Target, the nucleoside triphosphatase NudI from Bacillota: MELKVAAKAVIIKNNRALVITRSREEMDNGEFEGIEIIDLPGGIIEPEERVEVGLQREVMEETGLRVEIIKPVLVSDHFAPNLHIVGILFLCRYADGRVKLGPEHDGYYWVTVDELKKMDSSSWAVHRVELAFKEYRNFMRTFTTT

Starting design, a 64-residue minibinder: MLRFDFDDDATLSEKAFELFNILKDFAQRMGDDPSDRDTFRQLVSLARDMVRQVLEQERREAAQ

This is the structural model for those sequences.
């Protein structure tokens, strides 16, 4: 069984989170059990690459964006035949750039939680975006009390 | 019984990042030996625990 570490980002801009949609080709080639069309920016961390560096690389490759990594918010397990991925979810804030998708994705949407639920209320991304907004509100409170 | 020497001045979040990199490095080197699997499970458990602590610390600070 192969073991990999992946990093994913919930990127917040103007109280909306970025979600992206996998292309048909990417869905047909799916590597993970239960692969879903709605995705979050990020991916597998390369050998000898630090996790924070790999996250920034994947975000740039997939979305064209620069982000500020705020904090980790979740560690999860993902299983496929002969593959175990440990995923680390990061709360991120938009810093710069215009969305330019890489070849694995064909759509992007800046969503509230309610809008994401209207797209697919059962999506793997719903809980993660909810959690990221909760932690973003906590993060913003520490600034407003100083 | 894993033990890590973190910088005494590191924030909890910085310690979490170092632990994520230790986990990633271990996943890349580990073999099929049962003790390696055990170590990997412990590293994942520690990573979850560290994230939980980061989030709890911020909740306490936000409530003050």
């Amino acid at each position: 069984m192969e073991l990999k570490v992946a990093a994913k980002a919930v990127i917040i801009k103007n109280n909306r989170a970025l979600v992206i949609t996998r292309s048909r080709e990417e869905m047909d080639n799916g590597e993970f059990e239960g692969i879903e069309i709605i995705d979050l920016p990020g991916g597998i961390i390369e050998p000898e690459e630090r996790v924070e560096v790999g996250l920034q690389r994947e975000v740039m490759e997939e979305t064209g964006l620069r982000v500020e990594i705020i904090k980790p918010v979740l560690v999860s397990d993902h299983f496929a035949p002969n593959l175990h991925i440990v995923g680390i979810l990061f709360l991120c804030r938009y810093a710069d750039g215009r969305v330019k998708l890489g070849p694995e994705h064909d759509g992007y949407y800046w969503v509230t939680v309610d809008e994401l639920k209207k797209m697919d209320s059962s999506s793997w991304a719903v809980h993660r975006v909810e959690l990221a907004f909760k932690e973003y509100r906590n993060f913003m409170r520490t600034f407003t009390t100083t | 019984m894993l033990r890590f020497d973190f910088d005494d001045d590191a924030t909890l979040s910085e310690k979490a990042f170092e632990l994520f990199n230790i986990l990633k490095d271990f996943a890349q080197r580990m073999g099929d030996d049962p003790s390696d699997r055990d170590t990997f499970r412990q590293l994942v458990s520690l990573a979850r625990d560290m994230v939980r602590q980061v989030l709890e610390q911020e909740r306490r600070e936000a409530a003050q």

The site is a largely hydrophobic surface that includes the target's L3, V5, V51, P72, V73, V75, V86, I88 and F90, bordered by the charged R50, E52, K71, D77 and E135. The binder lays two helices across it. Every structure and every effect on binding described here comes from computation, not experiment.

Each candidate mutates the baseline, the best binder so far, beginning with the starting design.

## Candidate 1

Binder A27 rests on target L3, A47 grazes target V75, and L55 lies against target K71, V73 and E135. With A27Y/A47M/L55I, how would the binder fare against the baseline?

Prediction: Likely far worse, with no reliable pose. Either enlarged alanine site could crowd the interface, but the mutations' effects cannot be separated.

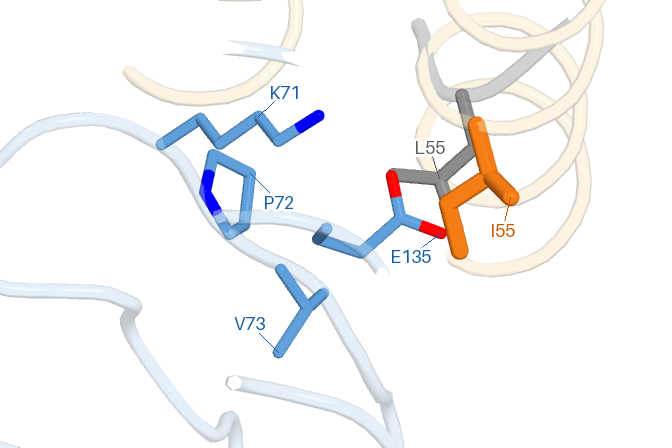
L55I beside target K71, P72, V73 and E135, with the old side chain gray, the new one orange and target residues blue. In every panel, a dashed line is a polar contact in that particular model; the description keeps to bonds found in a majority of the models.

## Candidate 2

S13, on the binder's first helix, just reaches target P72. Could S13V boost affinity?

Prediction: No, it likely reduces binding sharply. No dependable complex emerges. Valine's branching may suit this helical position poorly, though so faint a contact does not explain the loss.

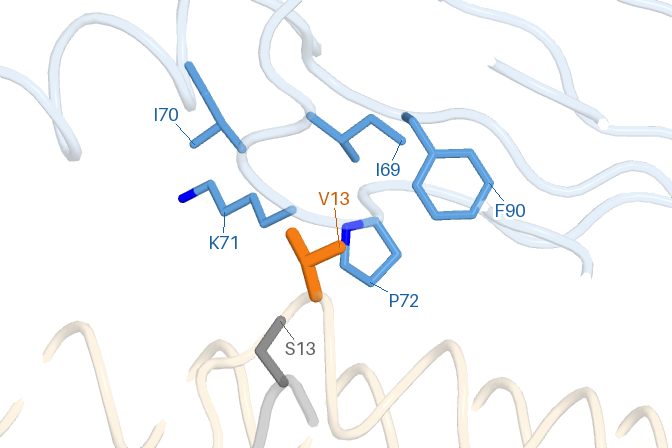
S13V laid onto the baseline pose, near target I70, K71, P72 and F90.

## Candidate 3

Binder E18 forms a salt bridge with target R50, A27 touches target L3, and R48 lies on target V75 while pairing with D77. Is E18D/A27I/R48L better, worse or a tie?

Prediction: Far worse, and the binder's placement is uncertain. Shortening E18 and removing the charge of R48 may disrupt their salt bridges, while isoleucine could crowd target L3.

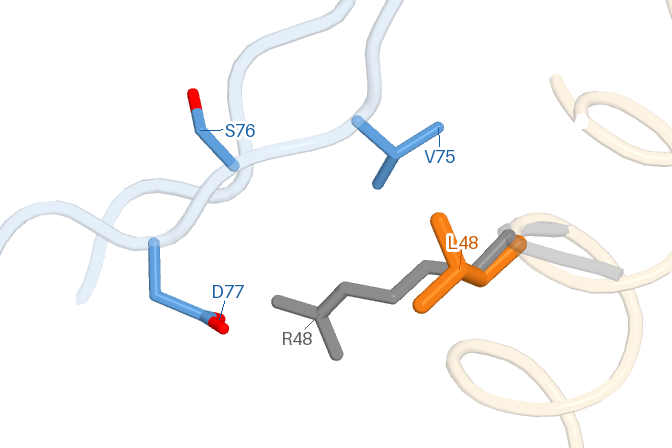
R48L superimposed on the baseline pose, with target V75, S76 and D77.

## Candidate 4

On the binder's second helix, R37 skims target M1 and L3, F40 covers target L3 and V86, and R48 meets target V75 and D77. How would R37L/F40I/R48Y compare with the baseline?

Prediction: Likely much worse, without a trustworthy pose. Losing the ring at 40 or the charge at 48 are both plausible causes.

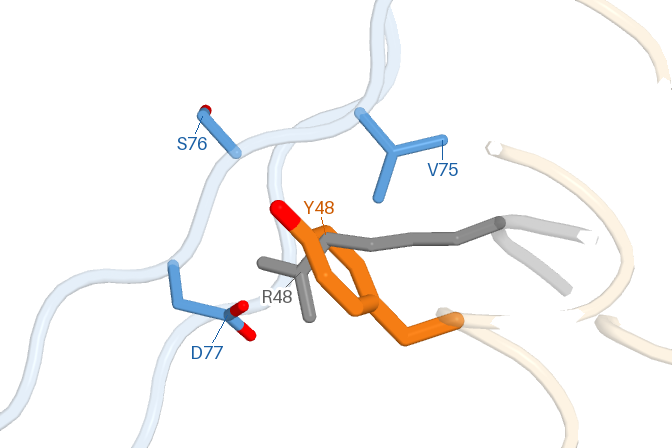
R48Y beside target V75, S76 and D77.

## Candidate 5

Binder R37 hardly reaches target M1 and L3, whereas R48 engages target V75 and D77. Could R37T/R48F strengthen binding?

Prediction: No, binding likely falls steeply, and no pose is convincing. Phenylalanine cannot pair with target D77, although threonine may share the blame.

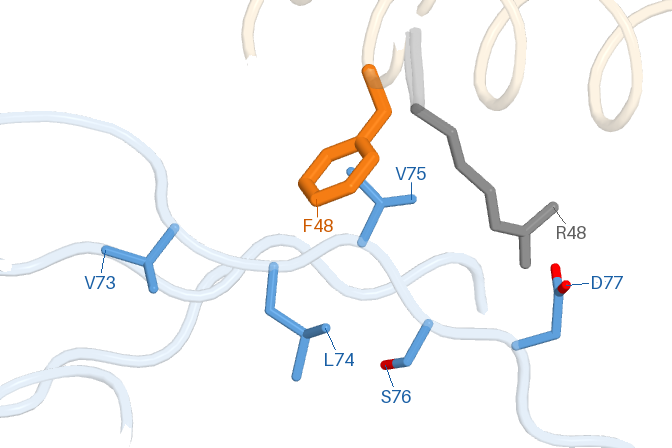
R48F along the target strand from V73 to D77.

## Candidate 6

The methyl group of binder A27 sits against target L3. Which tag fits A27W: better, worse or tie?

Prediction: Worse, by a wide margin. The binder has no well-defined placement, and this lone mutation suggests that an indole ring is too large for the space beside target L3.

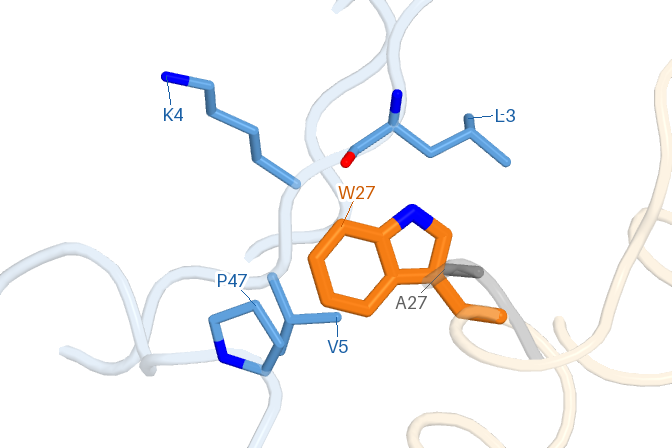
A27W with target L3, K4, V5 and P47.

## Candidate 7

Binder S13 brushes target P72, and F20 nestles among target V51, P72, I88 and F90. Were the binder to carry S13A/F20N, how would it fare?

Prediction: Likely far below the baseline, with no reliable pose. Burying a polar amide among hydrophobic residues is the probable cost, though S13A is not tested separately.

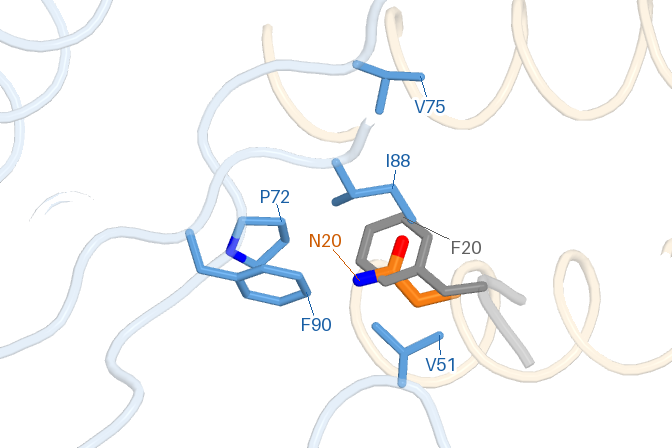
F20N among target V51, P72, V75, I88 and F90.

## Candidate 8

Binder F17 leans on target E52 and F90, while A47 only grazes target V75. Could F17M/A47H raise affinity?

Prediction: No, it likely lowers it greatly, leaving the complex unresolved. A flexible methionine may pack less firmly, or histidine may fit poorly beside target V75.

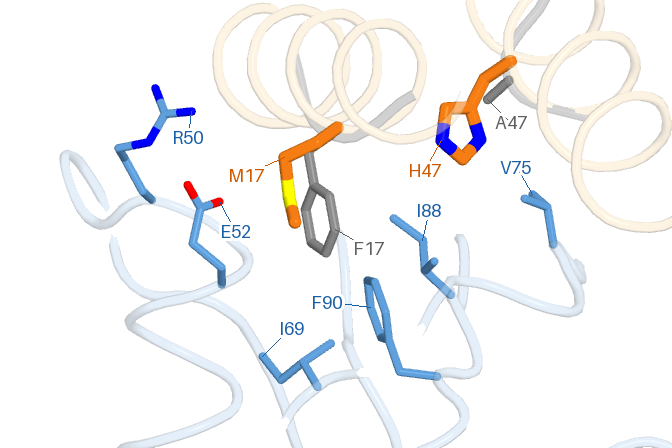
F17M/A47H laid onto the baseline pose, near target E52, V75, I88 and F90.

## Candidate 9

Binder F17 contacts target E52 and F90, R37 skims target M1 and L3, and V51 sits on target P72 and V73. Does F17M/R37E/V51F rate as better, worse or a tie?

Prediction: Far worse, with no dependable placement. A ring at binder position 51 might overfill the space against the strand, but the other mutations could contribute.

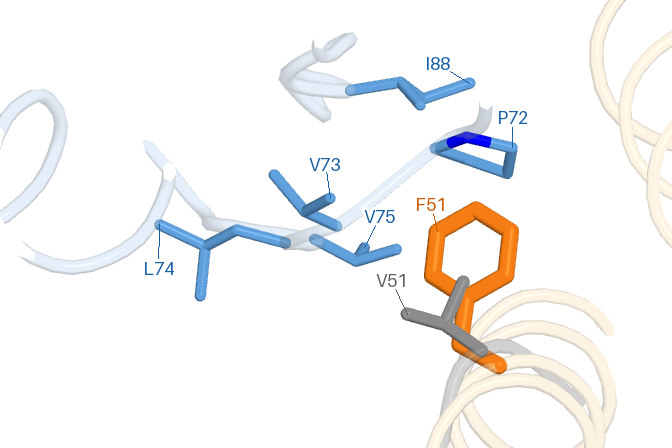
Binder V51F with target P72, V73, L74, V75 and I88.

## Candidate 10

Binder N21 lies against target R50 and V51, hydrogen bonding to the V51 backbone and to E52. Binder A27 touches target L3. How would N21S/A27G fare against the baseline?

Prediction: Likely worse. S21 and G27 only brush their former neighbors, and the hydrogen bonds from position 21 disappear. Both residues seem too short to reach well. The starting design remains the baseline.

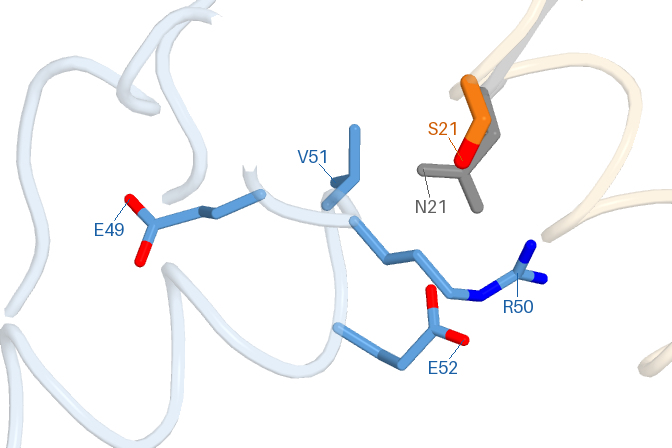
N21S beside target E49, R50, V51 and E52.

## Candidate 11

Late in the binder's second helix, L55 contacts target K71, V73 and E135, and E58 forms a salt bridge with that same lysine. Could L55H/E58D boost binding?

Prediction: Yes, it likely does, and it becomes the baseline. H55 hydrogen bonds to the target's P72 backbone and E135 while still touching V73. D58 keeps the salt bridge, despite sitting near the like-charged E135, and binder A62 now meets target R141. Histidine probably suits this polar rim better than leucine, although neither mutation is isolated.

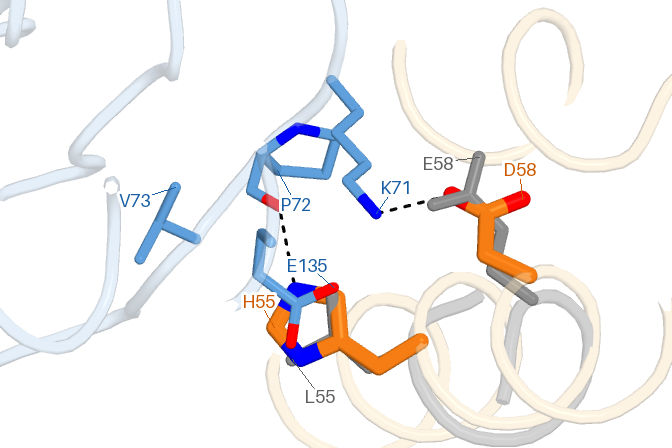
L55H/E58D with target K71, P72, V73 and E135.

## Candidate 12

Binder F17 rests on target E52 and F90, and F20 on target P72, I88 and F90. Is F17L/F20W better, worse or a tie?

Prediction: Far worse. L17 keeps both partners and adds target V51, but W20 shifts toward target V5, V75, V86 and G87, retaining only I88. Binder R48 loses its hydrogen bond to the target's V75 backbone. Tryptophan's bulk may disturb how the helices sit, though L17 could also matter.

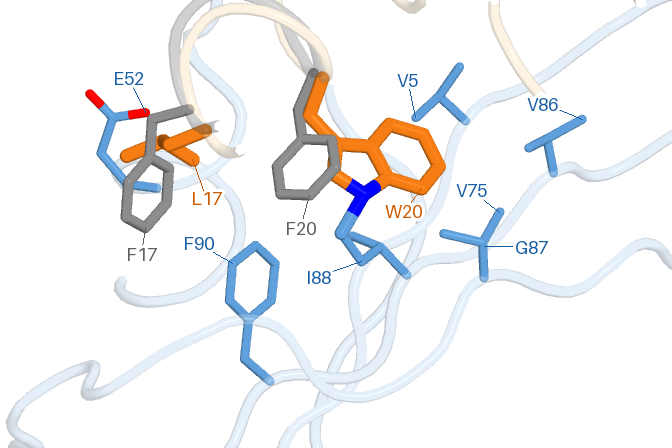
F17L/F20W among target V5, E52, V75, V86, I88 and F90.

## Candidate 13

Binder R48 lies along target V75, hydrogen bonds to its backbone and pairs with target D77. How would a binder carrying R48H compare?

Prediction: Likely worse than the baseline. H48 still touches V75 but makes neither polar interaction, presumably because it is shorter and mostly uncharged, and no other mutation compensates.

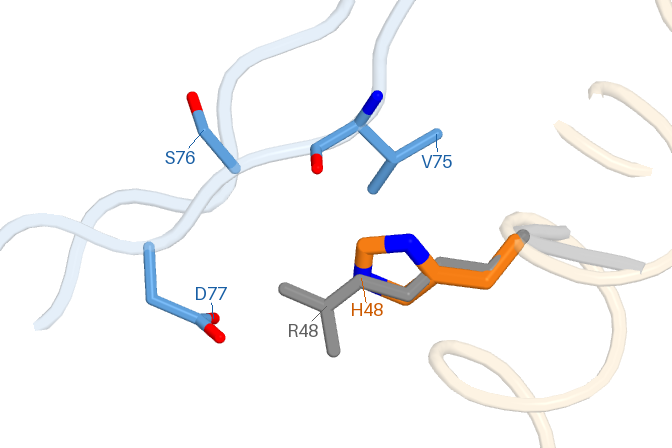
R48H beside target V75, S76 and D77.

## Candidate 14

Binder Q28 touches P47 in a target loop, and binder V44 contacts target V86. Could Q28D/V44I improve affinity?

Prediction: Yes, it likely does, and both mutations carry forward. D28 hydrogen bonds to the target's E48 backbone, and I44 stays on V86. Binder K24 switches its backbone partner from target E49 to E46, while F17 leaves target E52. The gain may reflect a better fit to the loop, fuller hydrophobic packing, or both.

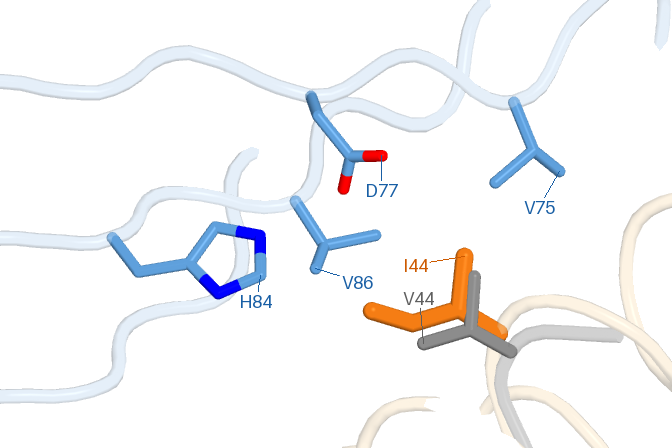
V44I with target V75, D77, H84 and V86.

## Candidate 15

Binder F17 now rests on target F90 alone. Which tag fits F17I: better, worse or tie?

Prediction: Better, and it joins the baseline. I17 touches target E52 and F90, while binder F20 gains target V51 and V75. Isoleucine's compact shape may let the first helix settle more snugly. Methionine and leucine appear here only alongside other mutations, so their own merits are unknown.

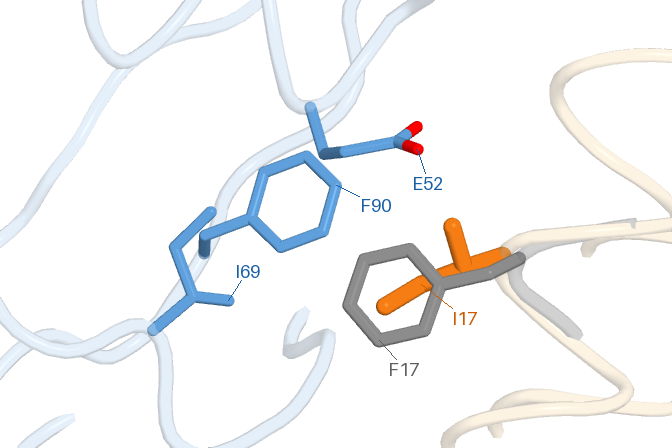
F17I near target E52, I69 and F90.

## Candidate 16

Binder N21 still contacts target R50 and hydrogen bonds to the target's V51 backbone and E52. Were the binder to carry N21V, how would it fare?

Prediction: Likely far worse than the baseline. V21 retains only the contact with R50. Valine's side chain cannot hydrogen bond, and together with the serine result this suggests that the position needs both polarity and reach.

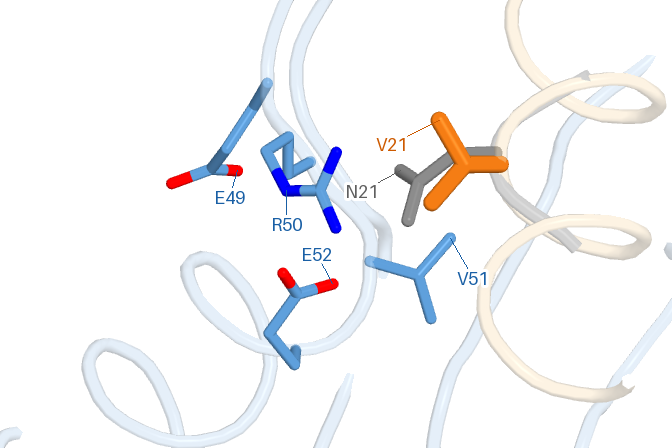
N21V beside target E49, R50, V51 and E52.

## Candidate 17

Binder F20 sits among target V51, P72, V75, I88 and F90. R48 bonds to the target's V75 backbone and D77, and binder V51 touches target P72 and V73. Could F20L/R48D/V51L boost binding?

Prediction: Yes, binding likely improves, making this the baseline. L20 keeps target P72, V75 and I88, and L51 spans target P72, L74 and V75. D48 gives up arginine's polar interactions and merely grazes V75.

Elsewhere, binder H55 gains hydrogen bonds to target K71 and the V73 backbone, I17 moves from target E52 and F90 to P72, and I44 leaves target V86. Repacking around the leucines plausibly outweighs the loss of arginine, but no single mutation can be credited.

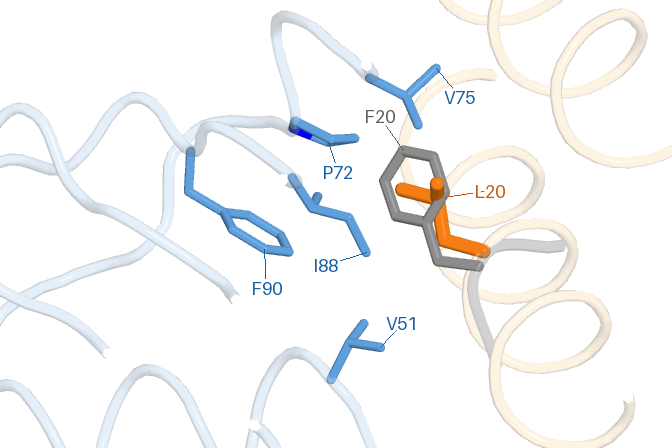
F20L among target V51, P72, V75, I88 and F90.

## Candidate 18

Binder K24 lies across target V5, I45 and V51 and hydrogen bonds to the E46 backbone. F40 covers target L3, H84 and V86, and D48 brushes target V75. Is K24E/F40Y/D48E better, worse or a tie?

Prediction: Far worse, with no credible pose. Glutamate at 24 cannot donate lysine's hydrogen bond and may be repelled by the target's acidic loop. The other mutations may add to the cost.

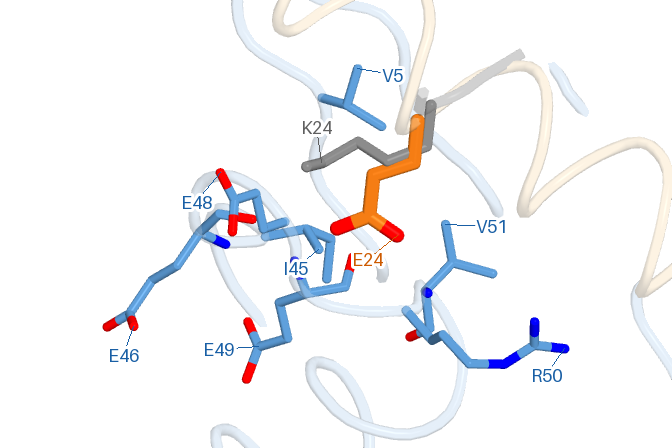
K24E laid onto the baseline pose, near target V5, I45, E46, E48, E49 and V51.

## Candidate 19

Binder V54 makes only glancing contact with target K71. How would V54Y fare against the baseline?

Prediction: Likely far worse, so it is not kept. Y54 packs against K71, binder S13 hydrogen bonds to the target's I70 backbone, and binder A16 and I17 reach target P72 and E52, respectively. However, L20 leaves target V75, and H55 loses its hydrogen bond to target E135. The ring may nudge the binder away from more valuable interactions.

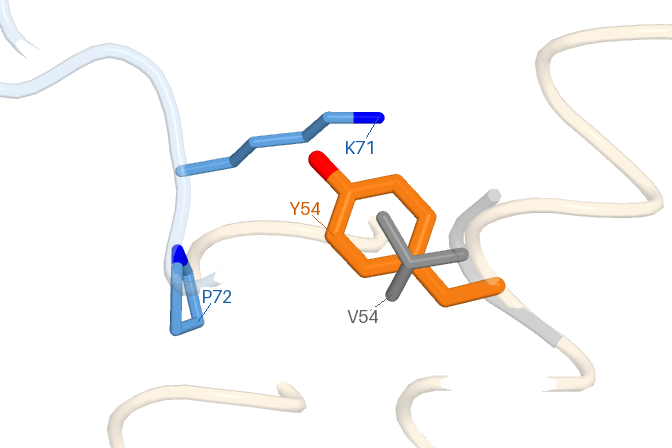
V54Y beside target K71 and P72.

## The resulting design

Candidate 17 is the best overall. It carries F17I/F20L/Q28D/V44I/R48D/V51L/L55H/E58D, has a confidently modelled interface, and is predicted to bind far better than the starting design.

Its sequence: MLRFDFDDDATLSEKAIELLNILKDFADRMGDDPSDRDTFRQLISLADDMLRQVHEQDRREAAQ

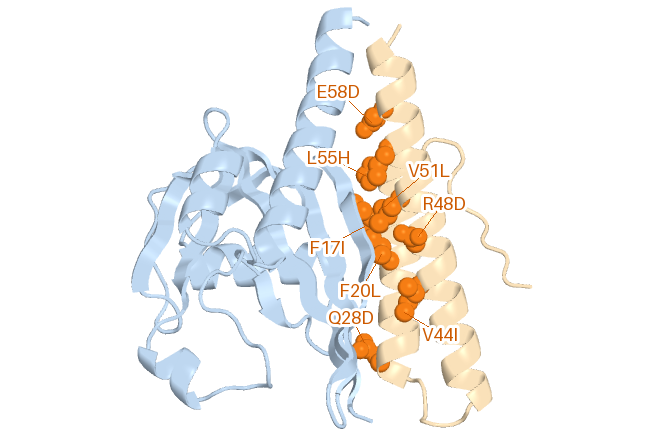
The whole final complex, with the target pale blue, the binder pale orange and side chains that differ from the start as orange spheres.

## What this target wants

At the center, the predictions favor medium-sized aliphatic side chains: binder I17, L20 and L51 gather around target P72, with the leucines extending to V75. Binder F40, M30 and a small A27 cover target L3.

Around that core, they favor well-placed polar groups. On the first helix, E18 pairs with target R50, N21 hydrogen bonds to the target's V51 backbone and E52, and K24 and D28 engage the target backbone at E46 and E48. On the second, H55 bonds to target K71, V73 and E135, while D58 pairs with target K71. Arginine is preferred to histidine at binder position 48, yet aspartate is tolerated there alongside L20 and L51.

The predictions disfavor large aromatics at binder positions 27 and 54, and valine at 13 or 21. Less certainly, because the evidence comes from combined mutations, they also argue against asparagine or tryptophan at 20 and a negative charge at 24.